An antibody Fv against a TraR/DksA zinc finger protein

The surface this antibody covers spans two helical stretches and an adjoining loop of the TraR/DksA C4-type zinc finger protein from an Omnitrophica bacterium. All structures and binding effects here come from computer prediction, not laboratory testing.

Target: MTLTRAEKEEIKAAIEARIREIEASLPSLEDTAKPVEPDVSLGRLTRMDAMQIQQMQEANLQVARSNIERLHHSLQIIDTEQFGRCRYCKNMIGLERLKALPESTMCINCAEKFGR

Starting antibody: VH: QVQLQQSDAELVKPGASVKISCKASGYDFTSGFMHWAKQKPEQGLEWIGYIYPRSGYTKYNEKFKGKATLTADKSSSTAYMQLNSLTSEDSAVYFCKRIPKDHWGQGTTLTVSS VL: DIQMTQSPASLSVSVGETVTITCRASENIDGFLAWYQQKQGKSPQLLVYAASSLADGVPSRFSGSGSGTQYSLKINSLQSEDFGSYYCQHFDNPPETFGGGTRLEIK

Predicted starting complex, target first:
């Protein structure tokens, strides 16, 4: 089942909205990913706990940047026959999943079975 | 009809900077993507990066980060690539290319010579 | 980074022959591959999009095929206007690297 022109336009709108959402969160993510200063927050967290929290927040920032890149790639390829197909099983990703999670490269079945 | 008109050939000295333009016509400039590529004489093509003119979002080949800066002016429908700290290795023909449909500009020859 | 290995680097052939040019990607690019033709002194022009879709106005003697890591451009019954250089490029995960090119010359 291929996507109609109207369905592709809906997905384009969803992609643009998701990019705006993620871009709006970037300043906060960038701030929380900054290195912990030597004498900050030691009363409630150990230095090791603070470093672990920073590492998780750096990972969240990189996921956000990766999703923005993936969404721009999706905009560039949306007119190809390969767009909207699961990279694992090659079946069409459902239209509602593409609208809700446009950065997805896996159908819901493959995402449940092998990850996202 | 989509057309991409690039600026004229440049002859510059090492250490200088240059800004190559790519003026778009025949489509909504904000609905496409503008890519840039480098081609040295008798060598292949290298992908430099792209810009999405609607938002200014850029993606660079890591090899060209710091060397190339991509910008776009929506009001003039023109994409720009600035190349900094020029050396003889930067002498090449530079192309802009629009996505979708892969329309190419005519190329801009850059010669870096003392 | 995804590397594209294109072969052959050059080829001498006669009008009327059939030519096949290949590109191998260092990892699966899922059909996100384009083929370009470049005449001497000109910019590249799109021949094939997404591995197998002919661009508008491209003669049917050109065809693209392949999947995964292996892709081919075939030119049936070569014409005099087909001589020039050919490049593949993937457009999967950036950087969107090109193959090394194939120079197609008249024998």
């Amino acid at each position: 089942m291929t996507l109609t022109r109207a369905e592709k336009e809906e997905i384009k709108a969803a992609i643009e909205a998701r990019i705006r959402e993620i871009e709006a969160s970037l300043p906060s993510l960038e701030d929380t990913a900054k290195p912990v200063e030597p004498d900050v927050s030691l009363g409630r967290l150990t230095r090791m706990d603070a470093m672990q929290i920073q590492q998780m927040q750096e990972a969240n920032l990189q996921v956000a940047r990766s999703n923005i890149e993936r969404l721009h790639h999706s905009l560039q390829i949306i007119d190809t026959e390969q767009f909207g197909r699961c990279r694992y099983c090659k079946n069409m990703i459902g239209l509602e999943r593409l609208k809700a999670l446009p950065e997805s490269t896996m159908c819901i079945n493959c995402a449940e079975k092998f990850g996202r | 009809q989509v057309q991409l008109q690039q600026s004229d050939a440049e002859l510059v000295k090492p250490g200088a900077s240059v800004k190559i333009s790519c003026k778009a016509s025949g489509y909504d400039f904000t609905s496409g993507f503008m890519h840039w590529a480098k081609q040295k004489p008798e060598q292949g093509l290298e992908w430099i990066g792209y810009i999405y003119p609607r938002s200014g979002y850029t993606k660079y080949n890591e090899k060209f980060k710091g060397k190339a800066t991509l910008t776009a002016d929506k009001s003039s429908s023109t994409a720009y690539m600035q190349l900094n700290s020029l050396t003889s290795e930067d002498s090449a023909v530079y192309f802009c290319k629009r996505i979708p449909k892969d329309h190419w500009g005519q190329g801009t020859t850059l010669t870096v010579s003392s | 980074d995804i590397q594209m290995t294109q072969s052959p680097a050059s080829l001498s052939v006669s009008v009327g022959e059939t030519v096949t040019i290949t590109c191998r990607a260092s990892e699966n690019i899922d059909g996100f591959l384009a083929w370009y033709q470049q005449k001497q002194g000109k910019s590249p022009q799109l021949l094939v999009y997404a591995a197998s879709s002919l661009a508008d106005g491209v003669p049917s003697r050109f065809s693209g095929s392949g999947s995964g890591t292996q892709y081919s451009l075939k030119i049936n019954s070569l014409q005099s206007e087909d001589f020039g250089s050919y490049y593949c490029q993937h457009f999967d995960n950036p950087p969107e690297t090109f193959g090394g090119g194939t120079r197609l010359e008249i024998k």

Numbering runs sequentially along each chain, without an antibody scheme. Antibody residues are marked heavy or light, and their contact partners belong to the target. Each trial is compared with the reference, the best design so far, which at first is the starting antibody.

Trial 1 is light F91S, in CDR-L3, where phenylalanine rests on target I77 and its backbone hydrogen-bonds to H73. Does binding get worse or better?

Prediction: Much worse, most likely. No reliable complex emerges. Serine keeps the backbone atoms but offers little nonpolar surface, so losing the ring against I77 is the probable cause.

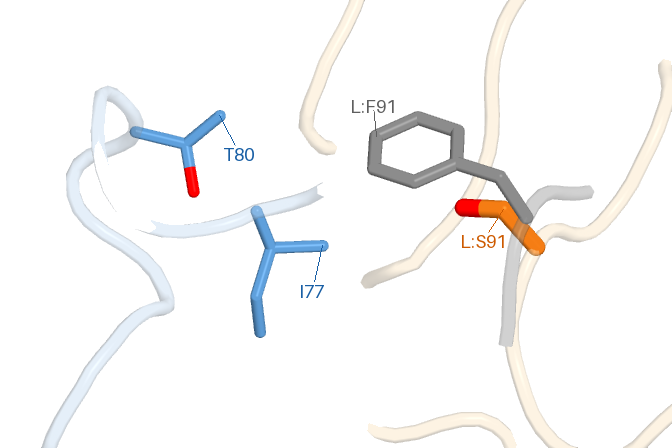
Light F91S near target I77 and T80, with the old side chain gray, the new one orange and target residues blue. In every panel, a dashed line is a polar contact in that particular model; the text counts only contacts that most of the models share.

Trial 2 is heavy Y52R, in CDR-H2. The tyrosine hydrogen-bonds to target E16 and lies against E16, H72 and L75. Which direction does binding move?

Prediction: Upward, and this becomes the reference. Arginine forms salt bridges with E16 and E23 and touches I19. The antibody repositions: heavy G32 gains a backbone hydrogen bond to E16 and heavy F33 reaches I19 and I68, while heavy F33 and H35 leave Q76 and heavy R54 loses its bridge to E16. Arginine's long reach and forked, charged tip probably suit this acidic patch.

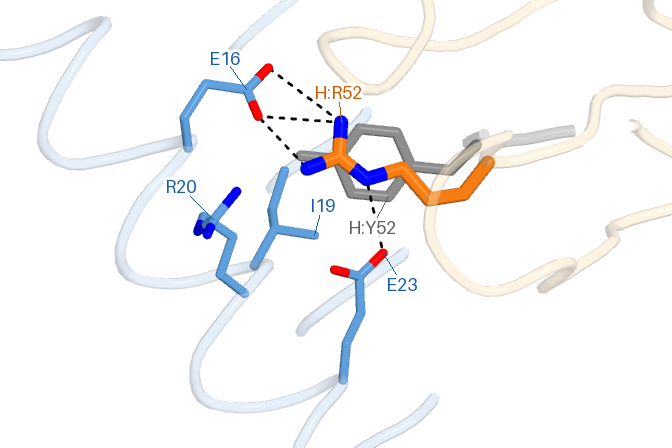
Heavy Y52R near target E16, I19 and E23, with the old binder laid onto the new pose.

Trial 3 is heavy F33Q, in CDR-H1, whose ring contacts target I19, I68, H72 and L75. True or false: the variant binds less tightly than the reference.

Prediction: True, far less tightly, with no trustworthy placement on the target. A flexible, polar glutamine is presumably a poor substitute for a broad ring on this largely hydrophobic patch.

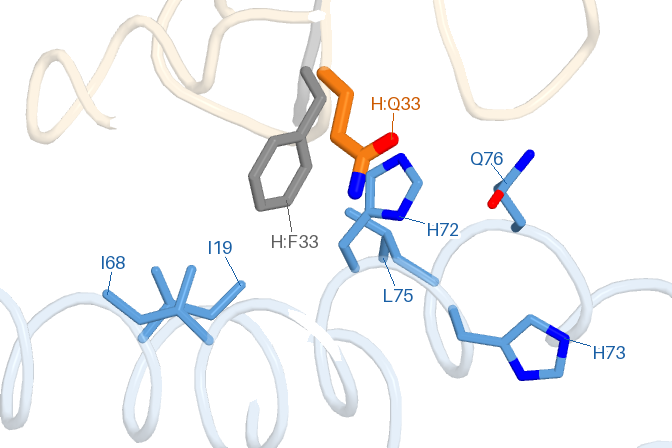
Heavy F33Q near target I19, I68, H72 and L75, laid onto the reference pose.

Trial 4 combines heavy R52N with light D92Q in CDR-L3. The arginine bridges to target E16 and E23 and touches I19; the aspartate bridges to R87. What happens to binding?

Prediction: It gets much weaker, and the binding mode is uncertain. Both changes remove a charge, and asparagine also shortens the reach toward the glutamates, but their effects cannot be separated here.

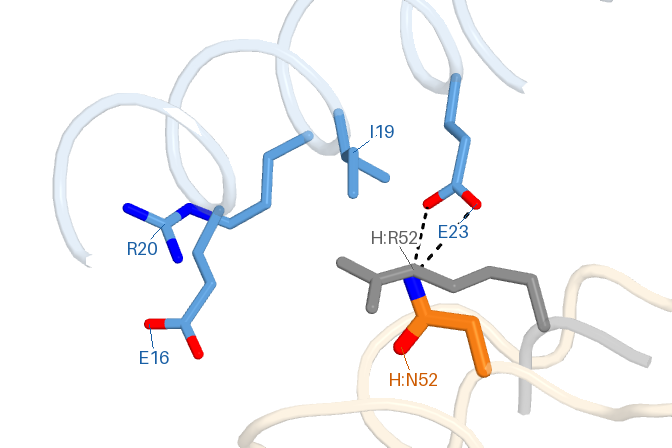
Heavy R52N, from this pair, near target E16, I19 and E23.

Trial 5 pairs light F32Y, in CDR-L1, with light F91S. Light F32 sits against target H73 and I77, while light F91 touches Q76 and I77 and bonds to H73 through its backbone. Is binding worse or better?

Prediction: Far worse, most likely, with no dependable complex. Light F91S alone had a similar effect on the starting antibody, so this says little about the tyrosine.

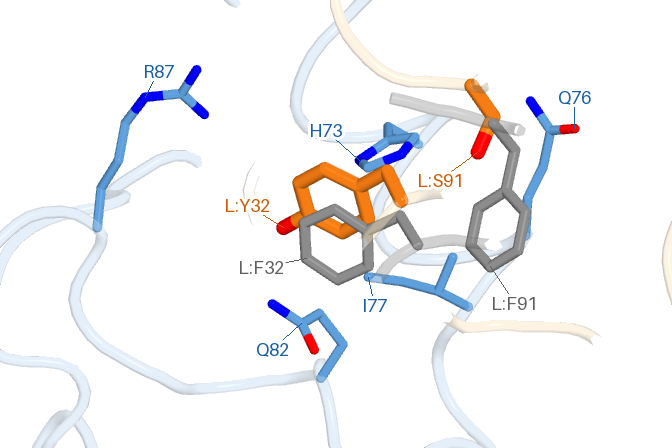
Light F32Y and F91S near target H73, Q76, I77 and Q82.

Trial 6 joins heavy R52Y to heavy I99L in CDR-H3. The arginine contacts target E16, E23 and I19, and the isoleucine touches H72, L75 and Q76. Which way does binding move?

Prediction: Sharply downward, and the antibody finds no convincing position. Undoing the gain of trial 2 plausibly contributes, though the leucine's share is unknown.

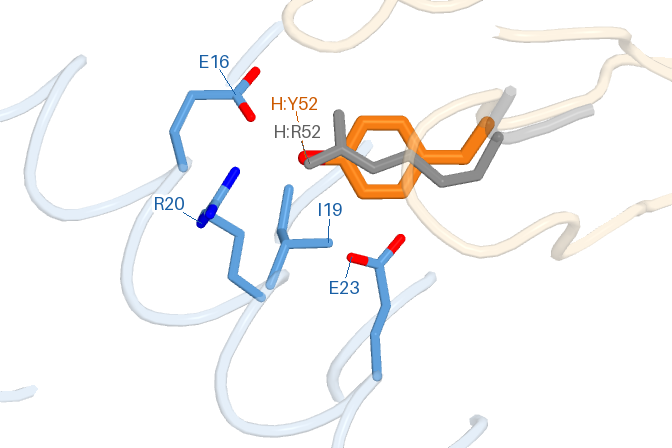
Heavy R52Y, from this pair, near target E16, I19 and E23, laid onto the reference pose.

Trial 7 makes heavy S31G and heavy G32I, neighbors in CDR-H1. The serine only grazes target E16, while the glycine's backbone hydrogen-bonds to it. True or false: this variant binds less tightly.

Prediction: True, by a wide margin, and no firm docking results. A new glycine could loosen the loop and an isoleucine could crowd it; this trial cannot tell which matters.

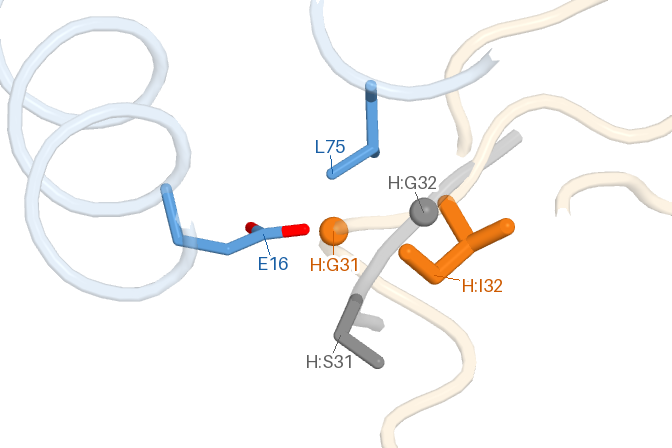
Heavy S31G and G32I near target E16 and L75, laid onto the reference pose.

Trial 8 is heavy R52K, replacing the arginine that touches target I19 and pairs with E16 and E23. What happens to binding?

Prediction: It weakens greatly, leaving no reliable complex. Positive charge alone appears insufficient. Lysine is shorter and lacks the flat guanidinium group with which arginine donates hydrogen bonds in several directions.

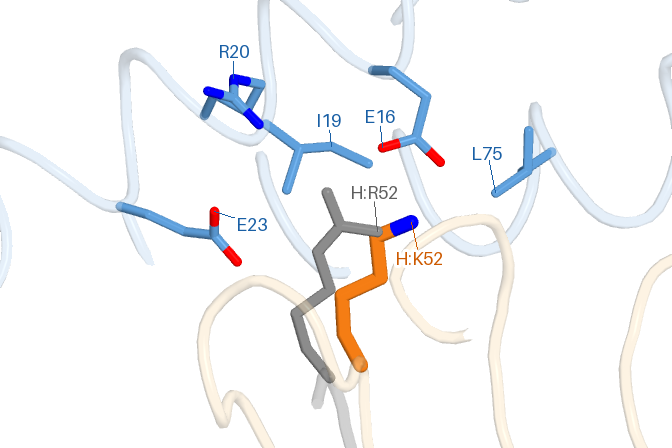
Heavy R52K near target E16, I19 and E23, laid onto the reference pose.

Trial 9 is heavy S55H, in CDR-H2, where serine nestles against target E23 and hydrogen-bonds to it. Does binding get worse or better?

Prediction: Much worse, most likely, with the antibody's placement in doubt. A small hydroxyl suits a close approach to a carboxylate, and histidine's ring may not fit the same space.

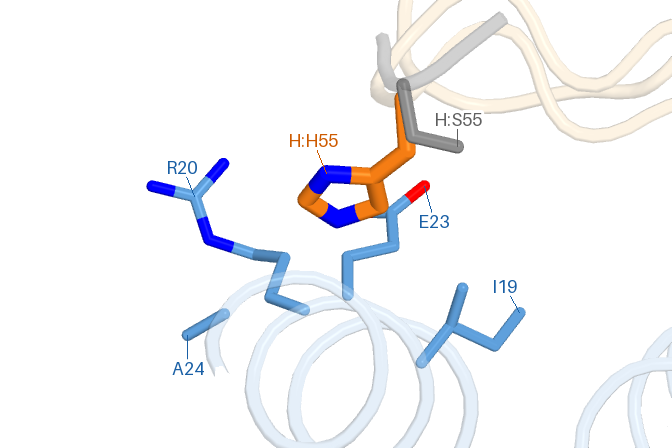
Heavy S55H near target I19, R20 and E23, laid onto the reference pose.

Trial 10 is light S53H, in CDR-L2, where serine makes only glancing contact with target E81. Which direction does binding move?

Prediction: Downward. Histidine touches T80. Across the interface, heavy Y50 gains a hydrogen bond to E69, but heavy Y57 loses its hydrogen bond and packing there, and heavy K59 its salt bridge. Those distant losses may outweigh the gains, though the contacts do not explain how they arise.

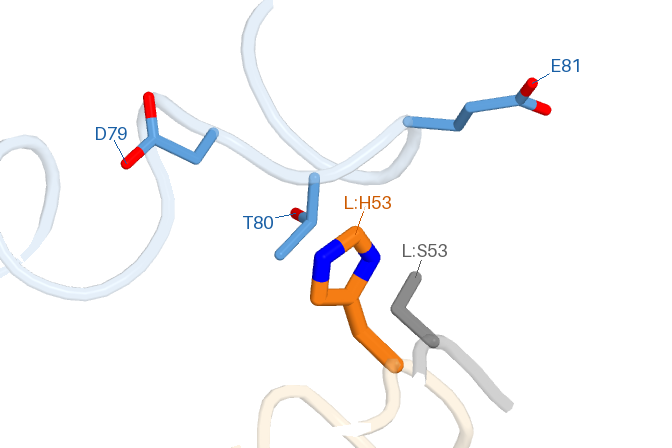
Light S53H near target D79, T80 and E81.

Trial 11 combines heavy H35T, in CDR-H1, with light F91H. The histidine hydrogen-bonds to target H72; the phenylalanine touches Q76 and I77, its backbone bonded to H73. True or false: the variant binds less tightly.

Prediction: True, far less tightly, and no credible complex forms. Threonine may fall short of H72, and a more polar ring may suit I77 poorly, but neither change is isolated.

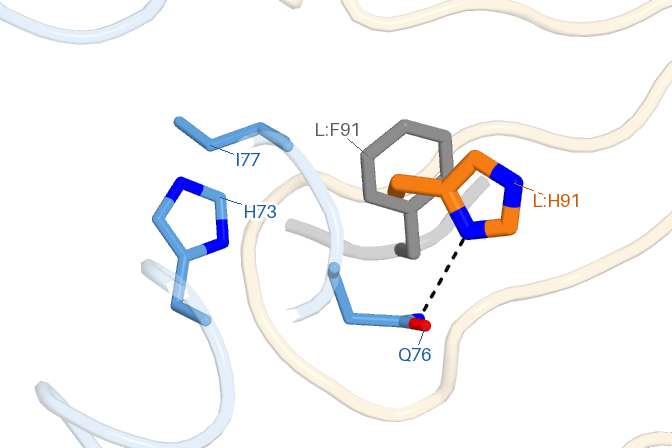
Light F91H, from this pair, near target H73, Q76 and I77.

Trial 12 is heavy G32I alone, at the glycine whose backbone bonds to target E16. What happens to binding?

Prediction: It gets much weaker, without a settled binding mode. This change is therefore enough to account for trial 7. A bulky, branched side chain probably crowds the loop or prevents a backbone shape that glycine allows.

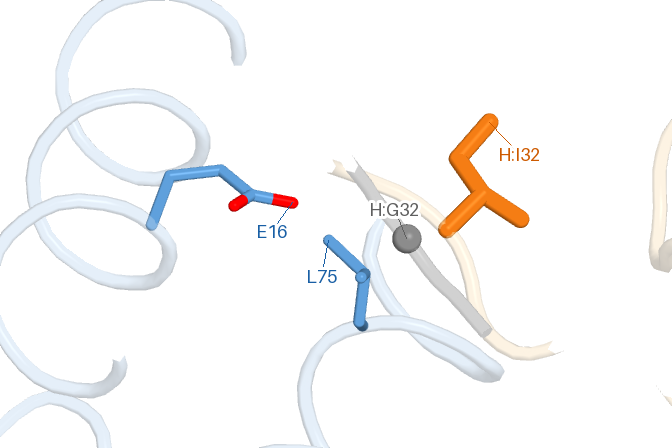
Heavy G32I near target E16 and L75, laid onto the reference pose.

Trial 13 pairs heavy I99L with light D92L. The isoleucine contacts target H72, L75 and Q76, and the aspartate forms a salt bridge with R87. Is binding worse or better?

Prediction: Better, most likely, and both changes enter the reference. Heavy L99 touches Q76, and light L92 lies against R87. Heavy F33 and H35 regain Q76, and heavy Y50 hydrogen-bonds to H72. Heavy G32 lets go of E16, and heavy F33 of I19 and I68. Heavy R52 now bridges to E16 alone and touches H72. A better fit around Q76 may help, as may leucine meeting arginine's hydrocarbon stem, but neither change can claim the credit.

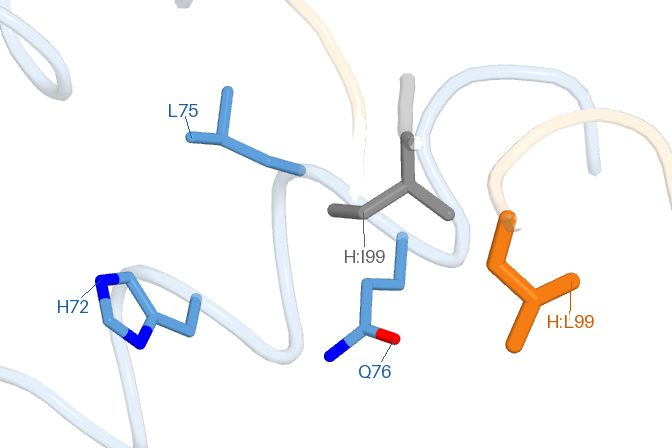
Heavy I99L, from this pair, near target H72, L75 and Q76.

Trial 14 is heavy F33E, at the ring now resting on target H72, L75 and Q76. Which way does binding move?

Prediction: Steeply downward, with no well-defined complex. As with glutamine, losing the ring is the likely problem, and burying a charge beside L75 could add to the cost.

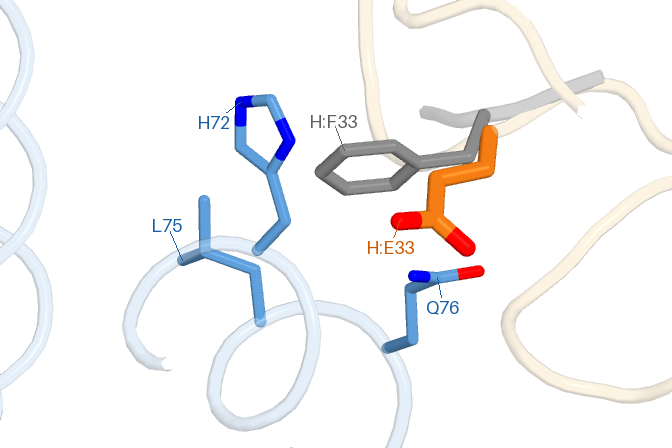
Heavy F33E near target H72, L75 and Q76, laid onto the reference pose.

Trial 15 is heavy R52Y alone, replacing the arginine that bridges to target E16 and touches H72. True or false: the variant binds less tightly.

Prediction: True, much less tightly. Tyrosine hydrogen-bonds to E16 and lies against E16, H72 and L75, as it did originally. Light P94 gains contact with E69, but heavy Y50 loses H72 and heavy S55 loses its bond to E23. Arginine seems to supply both a salt bridge and a geometry that lets its neighbors engage.

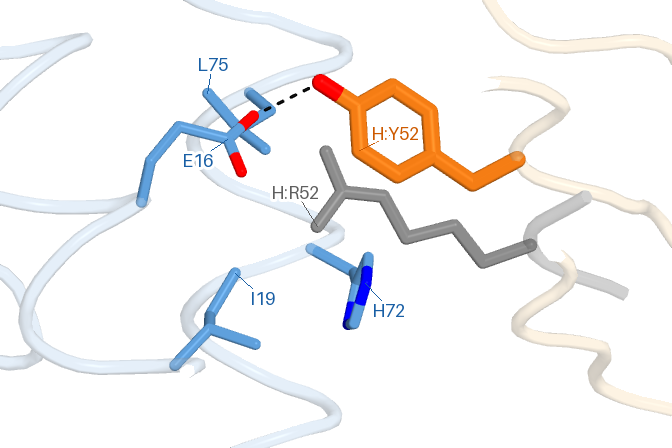
Heavy R52Y near target E16, I19, H72 and L75.

Trial 16 is light F32Y alone, adding a hydroxyl to the ring that contacts target H73 and Q82. What happens to binding?

Prediction: It weakens greatly. Tyrosine touches I77 and Q82, and the antibody sits differently. Heavy D28 bridges to R20 and heavy S31 and G32 reach E16, but heavy F33 and H35 lose Q76 and heavy Y50 loses its bond to H72. The hydroxyl may not fit the earlier arrangement, pulling the antibody off these central contacts.

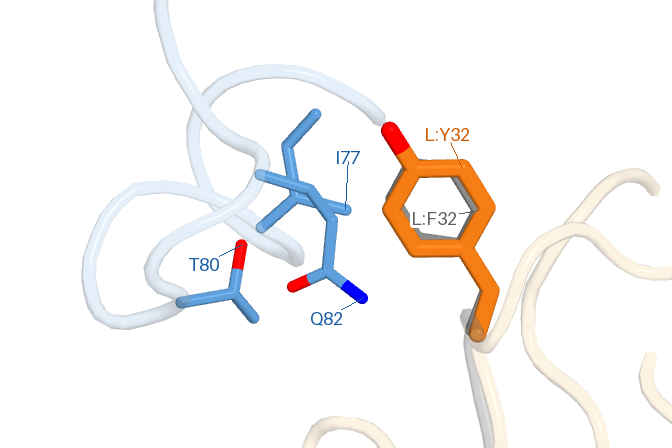
Light F32Y near target I77, T80 and Q82, with the old binder laid onto the new pose.

Trial 17 is light D30T, in CDR-L1. The aspartate leans on target R87 and forms salt bridges with R87 and K90. Does binding get worse or better?

Prediction: Better, most likely, and this becomes the reference. Threonine stays against R87 and makes a backbone hydrogen bond with K90. Light F32 now touches R87 too, and light L92 gains a backbone hydrogen bond with it. Exposed salt bridges often contribute little, so closer packing probably outweighs their loss.

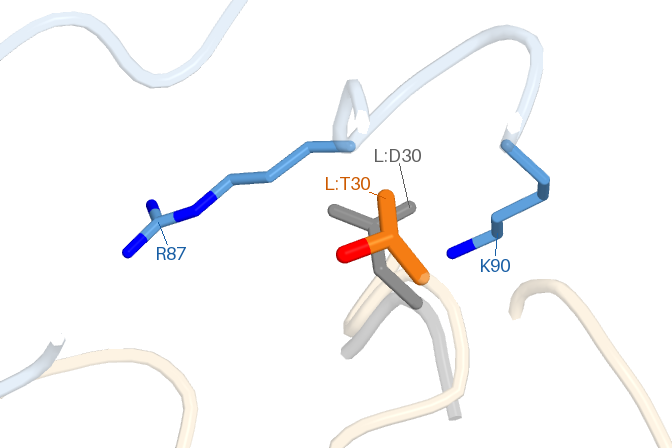
Light D30T near target R87 and K90.

Trial 18 is heavy Y50L, in CDR-H2, where tyrosine both presses against target H72 and hydrogen-bonds to it. Which direction does binding move?

Prediction: Far downward, with no reliable placement. Leucine has neither the hydroxyl nor the flat ring, and either loss could be responsible.

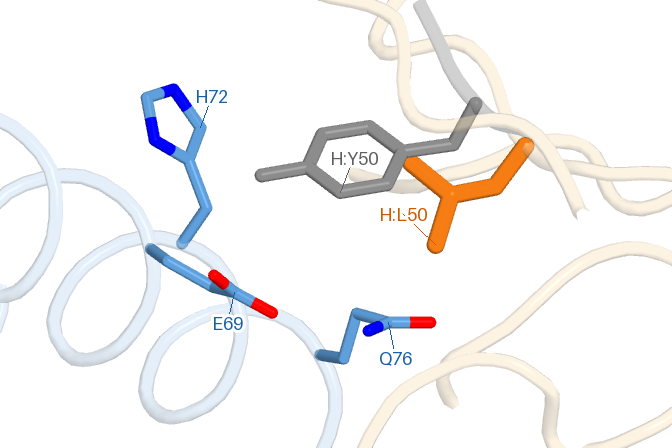
Heavy Y50L near target E69, H72 and Q76.

The best design overall comes from trial 17 and carries heavy Y52R and I99L with light D30T and D92L. It is predicted to bind far better than the starting antibody, through a confidently modelled interface.

Its sequence: VH: QVQLQQSDAELVKPGASVKISCKASGYDFTSGFMHWAKQKPEQGLEWIGYIRPRSGYTKYNEKFKGKATLTADKSSSTAYMQLNSLTSEDSAVYFCKRLPKDHWGQGTTLTVSS VL: DIQMTQSPASLSVSVGETVTITCRASENITGFLAWYQQKQGKSPQLLVYAASSLADGVPSRFSGSGSGTQYSLKINSLQSEDFGSYYCQHFLNPPETFGGGTRLEIK

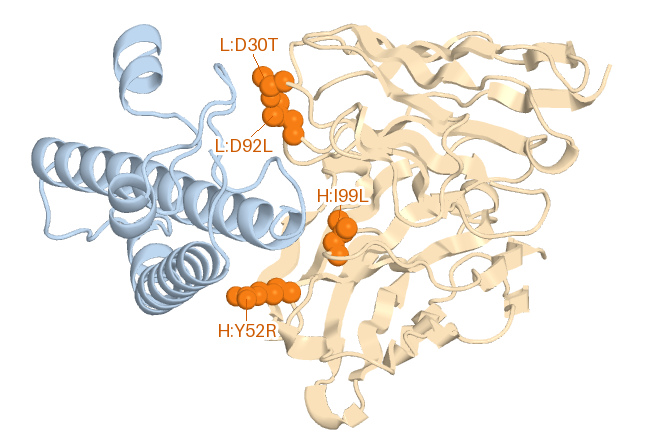
The whole final complex, with the target pale blue, the binder pale orange and side chains that differ from the start as orange spheres.

What does this target want from a binder? Along its helical stretch from H72 to I77, the predictions favor aromatic side chains: phenylalanine at heavy 33, light 32 and light 91, and tyrosine at heavy 50. Heavy H35 and L99 meet Q76, and heavy Y57 and K59 hold E69, though these were not changed individually. At the acidic patch of E16 and E23, the predictions favor arginine at heavy 52 and a small serine at heavy 55, with glycine kept at heavy 32. Beside target R87 and K90, they favor uncharged, close-packing residues over aspartates: threonine at light 30 and, tested only alongside heavy I99L, leucine at light 92.

The predictions argue against swapping the central rings for smaller or more polar side chains, adding a hydroxyl at light 32, substituting lysine or tyrosine for heavy R52, and adding bulk at heavy 32, heavy 55 or light 53.